User: The target is an alphaproteobacterial protein containing a ribosomal RNA adenine methylase transferase N-terminal domain. The sequence here may cover just one domain.

Target: MSAVVHITPREAPGGVPPRMLERLTEAAFGQRRKMLRQSLKGVPGAVEALETLGIDPQRRAETLSVADFVELARALGK

Starting minibinder, 80 residues: MHEYSFDADLGKDERLARRLRRALEDYAERINQPGYEVRIEGFINSKGNYILRVITTGKDELYAYMLYFMLRNFAKAFLQ

Folding the sequences together gives this model.
């Protein structure tokens, strides 16, 4: 795989730890053909957070909006 | 305004660079929202490698940063 240059902010934007944002998105997209329920089952609390937020766990990551992921990250970062 | 970016180095593979750029443009259009912008710049570096630079900007830092991660991870998955 070609190298990807990565720039990570030094502070936690909006009170959500950068590590949480990265962990969430890596899990969600690592199995892009799988439902979120499947791809996020290794992230503690994530499937429960989807249900609390009214996000269908049978959706794939690529169908979620930026706002959906932000709200999910906020719920997990508490 | 907040800005985040990453570079994807596709080496000498122009066709892969074109396909990834199109895929990123299509995905960005689907997930972006008012107040945020995704810009994709293609260039050839001094080693002759095809580089795609993806830049996210927005007034809310968390949203611009999340958009950056979503695009970065989409690109990584595309290249698998």
């Amino acid at each position: 795989m070609s190298a990807v240059v990565h720039i990570t902010p030094r502070e936690a934007p909006g009170g959500v730890p950068p590590r949480m944002l990265e962990r969430l998105t890596e899990a969600a997209f690592g199995q892009r053909r799988k439902m979120l329920r499947q791809s996020l089952k290794g992230v503690p609390g994530a499937v429960e957070a989807l249900e609390t937020l009214g996000i269908d766990p049978q959706r794939r990551a690529e169908t979620l909006s930026v706002a959906d992921f932000v709200e999910l990250a906020r719920a997990l970062g508490k | 305004m907040h800005e985040y970016s990453f570079d994807a180095d596709l080496g000498k593979d122009e066709r892969l660079a074109r396909r990834l750029r199109r895929a990123l443009e299509d995905y960005a259009e689907r997930i972006n929202q008012p107040g945020y912008e995704v810009r994709i710049e293609g260039f050839i570096n001094s080693k002759g490698n095809y580089i795609l630079r993806v830049i996210t900007t927005g007034k809310d830092e968390l949203y611009a940063y999340m958009l950056y991660f979503m695009l970065r991870n989409f690109a990584k998955a595309f290249l698998q």

Where does the binder sit?

Reply: It lies against a largely helical surface, where target Leu21, Phe29, Val66, Phe69 and Val70 form a hydrophobic patch bordered by Glu22, Thr25, Glu26 and Arg32. The binder's second helix supplies most of the contacts. All structures and binding outcomes here come from a model's predictions of each variant's interface, not from measurement.

User: The first candidate is L62S. What happens?

Reply: Binder Leu62, in the second helix, nestles among target Pro13, Gly14, Val16, Leu21, Val70 and Arg74. The change is computed to be unfavorable. Serine only grazes target Val70, and the binder shifts position. It is probably too small and polar to fill this mostly hydrophobic spot.

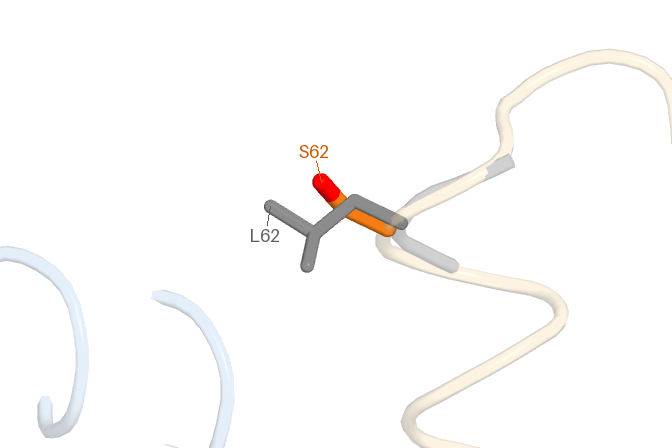
L62S, with the old binder overlaid on the new pose, the old side chain gray and the new orange; target residues, blue in other close-ups, are too distant to appear. Dashes in these pictures mark polar contacts in a single prediction; a bond that most other predictions lack is treated as absent in the text.

User: What about Y4W?

Reply: Tyr4, on the binder's first strand, rests on target Pro9. Tryptophan is computed to be neutral, so the starting design remains the incumbent, the best so far. The larger ring also reaches target Ile7 and Thr8, but contacts lost elsewhere with target Val66 and Arg74 may offset that.

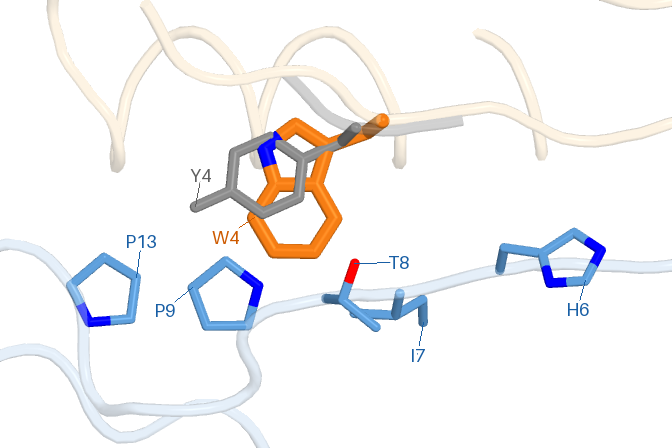
Y4W beside target Ile7, Thr8 and Pro9.

User: How does L62W fare?

Reply: This again replaces the leucine lying between the target's Pro13 loop and Val70, and it is computed to be unfavorable. Tryptophan keeps only target Pro13 and Leu21, while binder Tyr63 loses target Val70. Taken with serine, this suggests a space suited to leucine's size and shape.

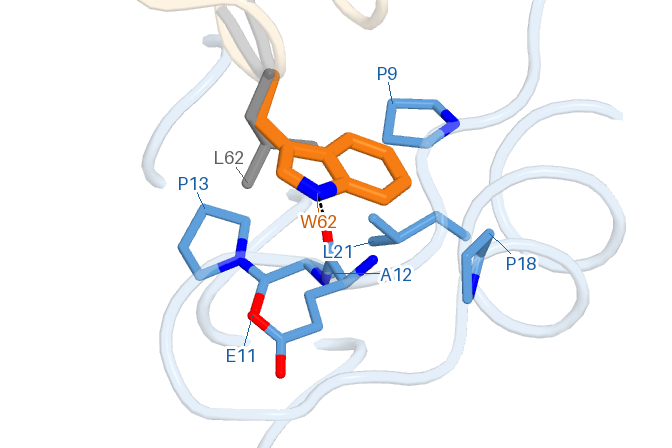
L62W, with the old binder overlaid on the new pose, near target Pro13, Pro18 and Leu21.

User: And Y63F, next door?

Reply: Binder Tyr63 covers target Val66, Ala67 and Val70. Removing its hydroxyl is computed to be unfavorable. Phenylalanine loses target Val70 and the binder moves, gaining a salt bridge to target Arg74 but giving up one to Glu22, among other exchanges. The cost may come from that wider rearrangement.

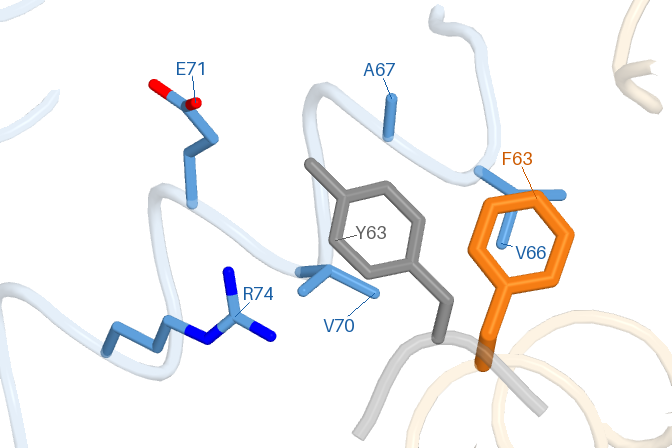
Y63F with target Val66, Ala67, Val70 and Arg74.

User: What does Y63L do?

Reply: It removes the same ring from target Val66, Ala67 and Val70, and the result is computed to be unfavorable. Leucine reaches the valines but misses Ala67, and binder Leu62 loses target Arg74. The smaller side chain probably covers this surface less well.

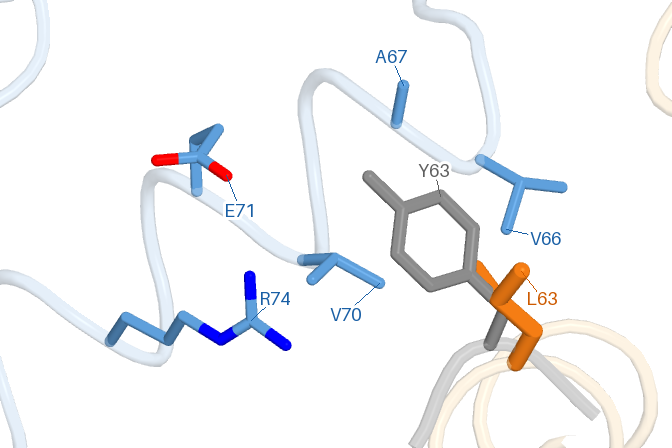
Y63L with target Val66, Ala67 and Val70.

User: How about E3V?

Reply: Glu3, on the binder's first strand, has no consistent contact with the target. Valine is computed to be favorable, and this candidate becomes the incumbent. It has no regular partner either, though the binder settles differently and its Phe74 meets target Glu62. Direct contacts don't explain the gain; valine's preference for strands may steady the fold.

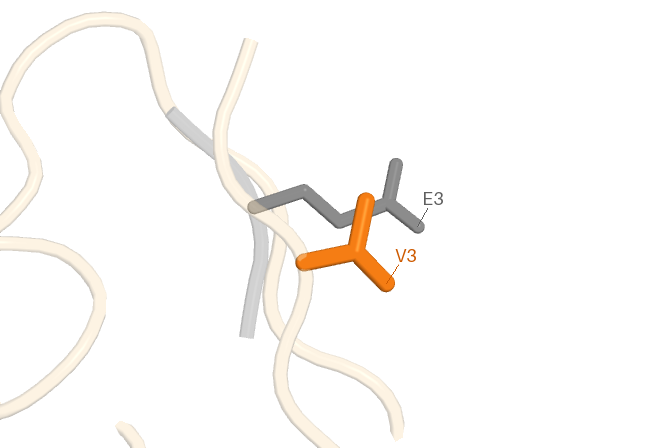
E3V, with no target residue near enough to show.

User: With Val3 carried forward, what does R72G do?

Reply: Arg72, in the binder's second helix, forms salt bridges with target Glu22 and Glu26. Glycine there is computed to be unfavorable. It merely brushes target Val5 and Ile7, the bridges vanish, and the pose shifts. Lost charge pairing could matter, as could glycine's tendency to loosen a helix.

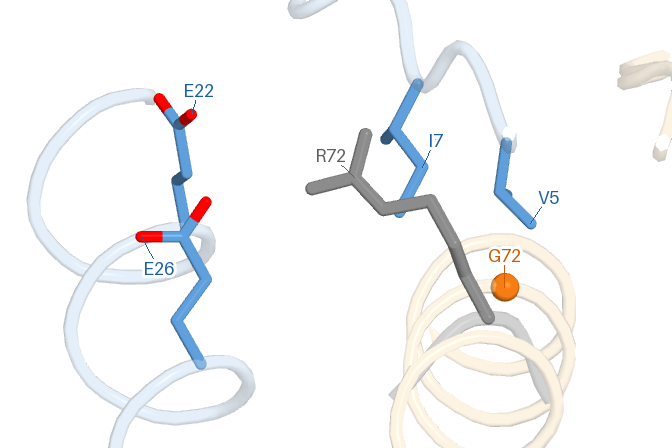
R72G with target Val5, Ile7, Glu22 and Glu26.

User: And Y65L?

Reply: In the incumbent, Tyr65 of the second helix touches target Ile7, Pro18 and Leu21. This change is computed to be strongly favorable and is carried forward. Leucine keeps target Pro18 and Leu21, while binder Met70 picks up target Phe29. A compact nonpolar side chain may let the helix seat better against the hydrophobic patch.

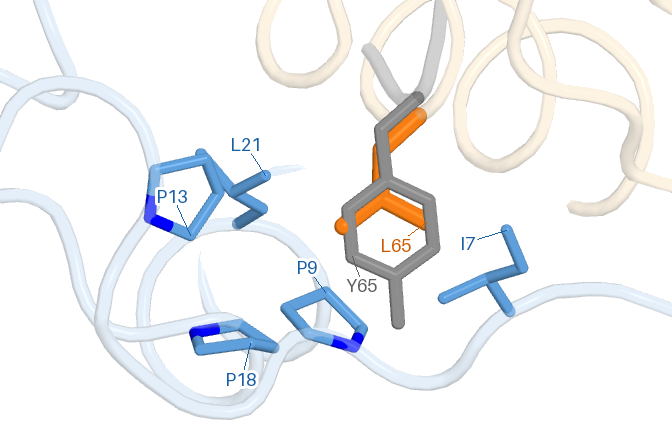
Y65L near target Ile7, Pro18 and Leu21.

User: What does Y63F do in this background?

Reply: Binder Tyr63 still lies over target Val66, Ala67 and Val70. This time the change is computed to be neutral, and tyrosine stays. Phenylalanine now preserves all those contacts, suggesting that the hydroxyl is dispensable when the ring keeps its seat.

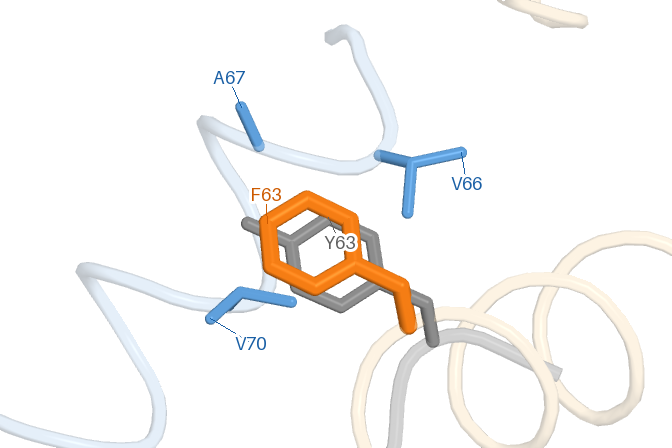
Y63F against target Val66, Ala67 and Val70.

User: What happens with A77D?

Reply: Ala77, late in the binder's second helix, lightly touches target Phe29 and Arg32. Aspartate is computed to be strongly unfavorable, even though it presses against Arg32 and forms a salt bridge with it. That pairing may not repay the cost of partly burying a charge near Phe29, and aspartate also suits helices less well than alanine.

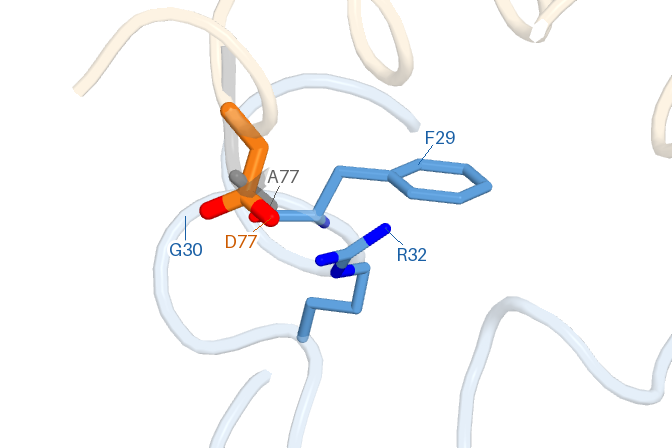
A77D beside target Phe29, Gly30 and Arg32.

User: How does F69N compare with the incumbent?

Reply: The binder's Phe69, midway along the second helix, leans on target Leu21, Glu22 and Thr25. The swap is computed to be neutral and is not kept. Asparagine retains only Thr25, and contacts elsewhere with target Pro18 and Glu22 disappear. The contacts don't explain why these losses are tolerated.

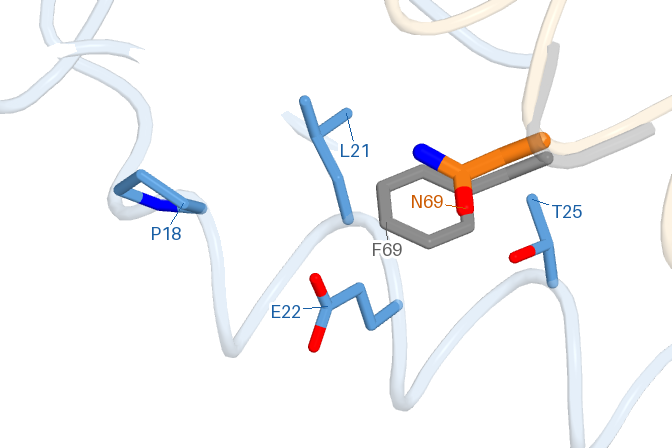
F69N with target Leu21, Glu22 and Thr25.

User: And S5R?

Reply: Ser5, on the binder's first strand, just skims target Val4. Arginine is computed to be neutral, leaving the incumbent in place. It only grazes target Val5, and binder Arg72 loses its bridge to target Glu26. The added charge appears to find no partner.

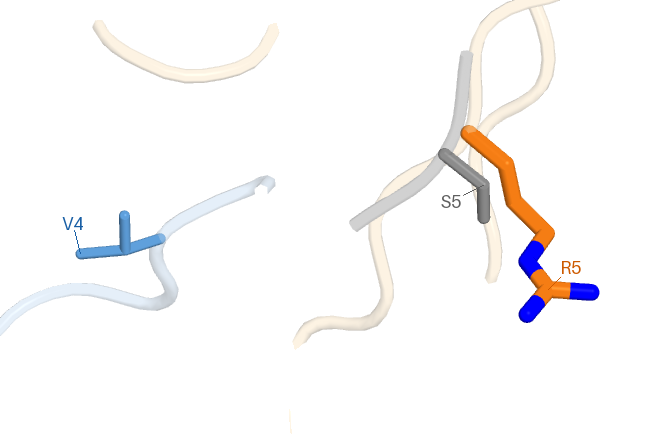
S5R near target Val4.

User: What about Y36L?

Reply: Tyr36, on the binder's second strand, makes no lasting target contact. The candidate is computed to be favorable and takes over as incumbent. Leucine packs against target Val66, plausibly extending the hydrophobic interface. The gain comes despite binder Arg72 losing its salt bridge with target Glu26.

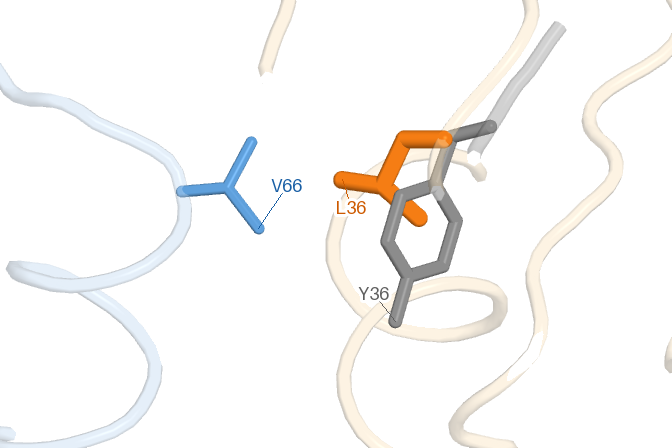
Y36L beside target Val66.

User: How does F74Y fare?

Reply: Phe74, in the binder's second helix, sits against target Phe29. Adding a hydroxyl is computed to be neutral, so phenylalanine remains. Tyrosine makes the same contact, which suggests that the shared ring does the work.

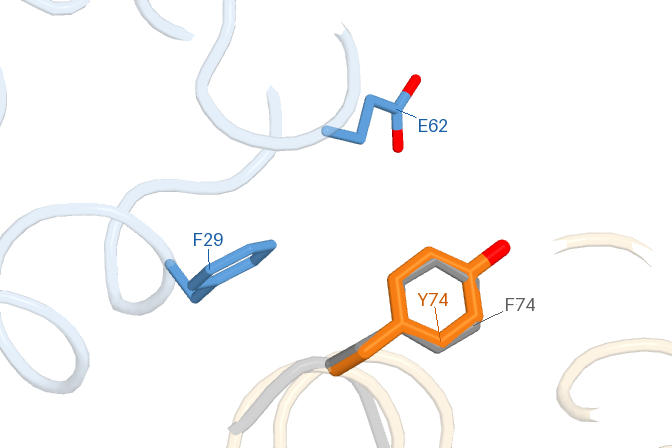
F74Y with target Phe29 and Glu62.

User: And its neighbor, with N73L?

Reply: Binder Asn73 hydrogen-bonds to target Thr25 and fits against Thr25, Glu26 and Phe29. Leucine is computed to be unfavorable. Similar in size, it keeps the packing but cannot make the hydrogen bond, so that bond is the likely advantage of asparagine.

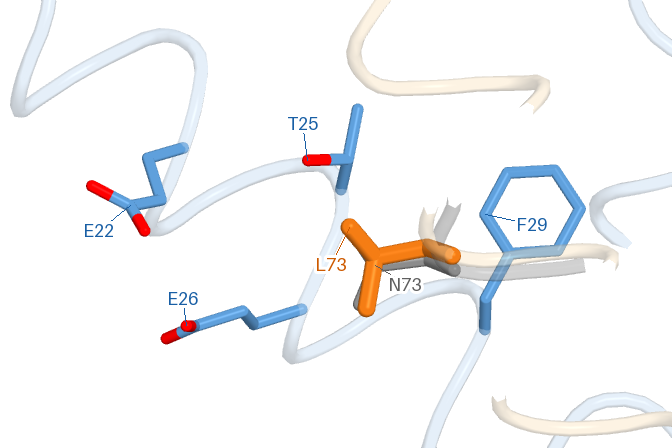
N73L among target Thr25, Glu26 and Phe29.

User: What does A8W do?

Reply: Ala8, on the binder's first strand, touches target Met1. The change is computed to be neutral and is left behind. Tryptophan lies on target Ser2 and Ala3, while binder Glu61 gains a salt bridge to target Arg10. The target's N-terminal stretch may be too mobile for these contacts to add much.

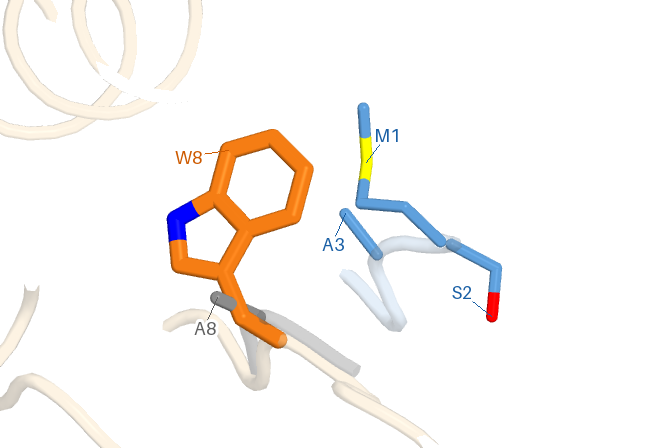
A8W near target Met1, Ser2 and Ala3.

User: How about R72L?

Reply: Binder Arg72 now touches target Met1 and pairs with Glu22. Leucine is computed to be neutral, although it has no persistent target contact, and arginine stays. This suggests that glycine's earlier penalty owed more to helix flexibility than to lost charge, though the backgrounds differ.

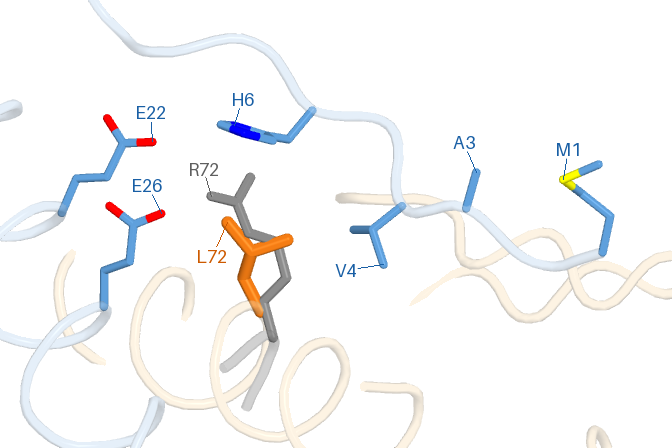
R72L with target Met1, Glu22 and Glu26.

User: What happens with F6Y?

Reply: Phe6, on the binder's first strand, rests against target Met1. Its replacement is computed to be neutral and is not adopted. Tyrosine finds no steady partner, while binder Arg72 regains its bridge to target Glu26. Perhaps neither contact matters much.

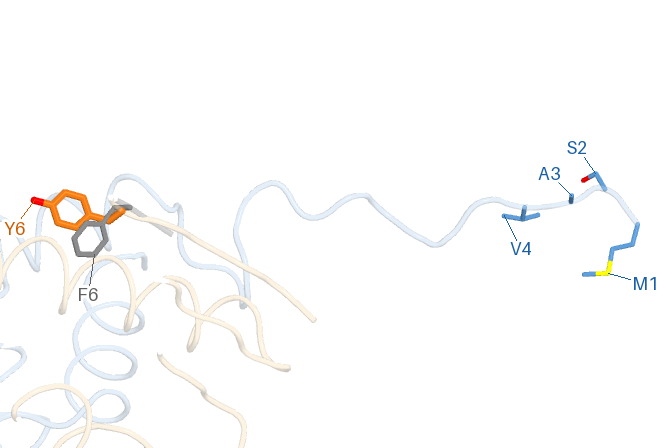
F6Y near target Met1, Ser2, Ala3 and Val4.

User: And M70V?

Reply: Met70, in the binder's second helix, reaches target Phe29, Val66 and Phe69. Shortening it is computed to be neutral, so the incumbent stands. Valine keeps target Phe29 and Phe69 but misses Val66, and binder Tyr27 loses target Phe29. The remaining nonpolar packing is apparently enough.

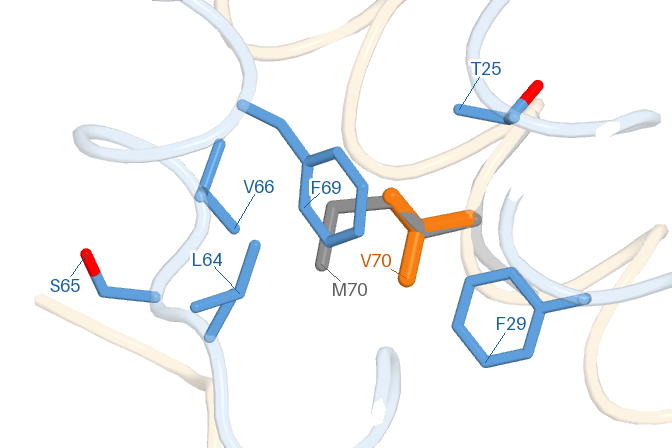
M70V among target Phe29, Val66 and Phe69.

User: Which design is best overall?

Reply: The one carrying E3V, Y65L and Y36L. Together these changes are computed to be strongly favorable against the start, and the interface is predicted with confidence.

Final design: MHVYSFDADLGKDERLARRLRRALEDYAERINQPGLEVRIEGFINSKGNYILRVITTGKDELYALMLYFMLRNFAKAFLQ

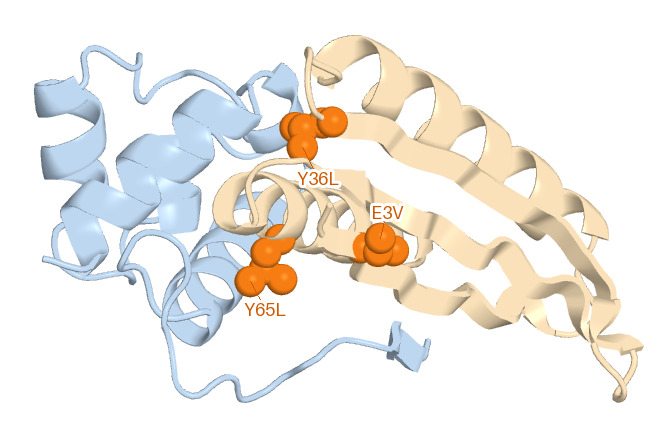
The final complex, with the target pale blue, the binder pale orange and the side chains changed by E3V, Y36L and Y65L as orange spheres.

User: What does this target want from a binder?

Reply: The predictions favor a helix that lays well-fitted nonpolar side chains on the hydrophobic patch. On the binder, that means Leu62 between target Pro13 and Val70, Leu65 on target Pro18 and Leu21, and an aromatic ring at position 63, most reliably tyrosine, over target Val66, Ala67 and Val70. They also favor binder Asn73 for its hydrogen bond to target Thr25 and, on the strands, Leu36 against target Val66 and valine at binder position 3.

There is more latitude at binder positions 69, 70 and 74, and at 4, 5, 6 and 8, where the changes tried make little computed difference. The predictions argue against serine or tryptophan at binder position 62, leucine at 63 or 73, glycine at 72 and especially aspartate at 77, even with its modelled salt bridge.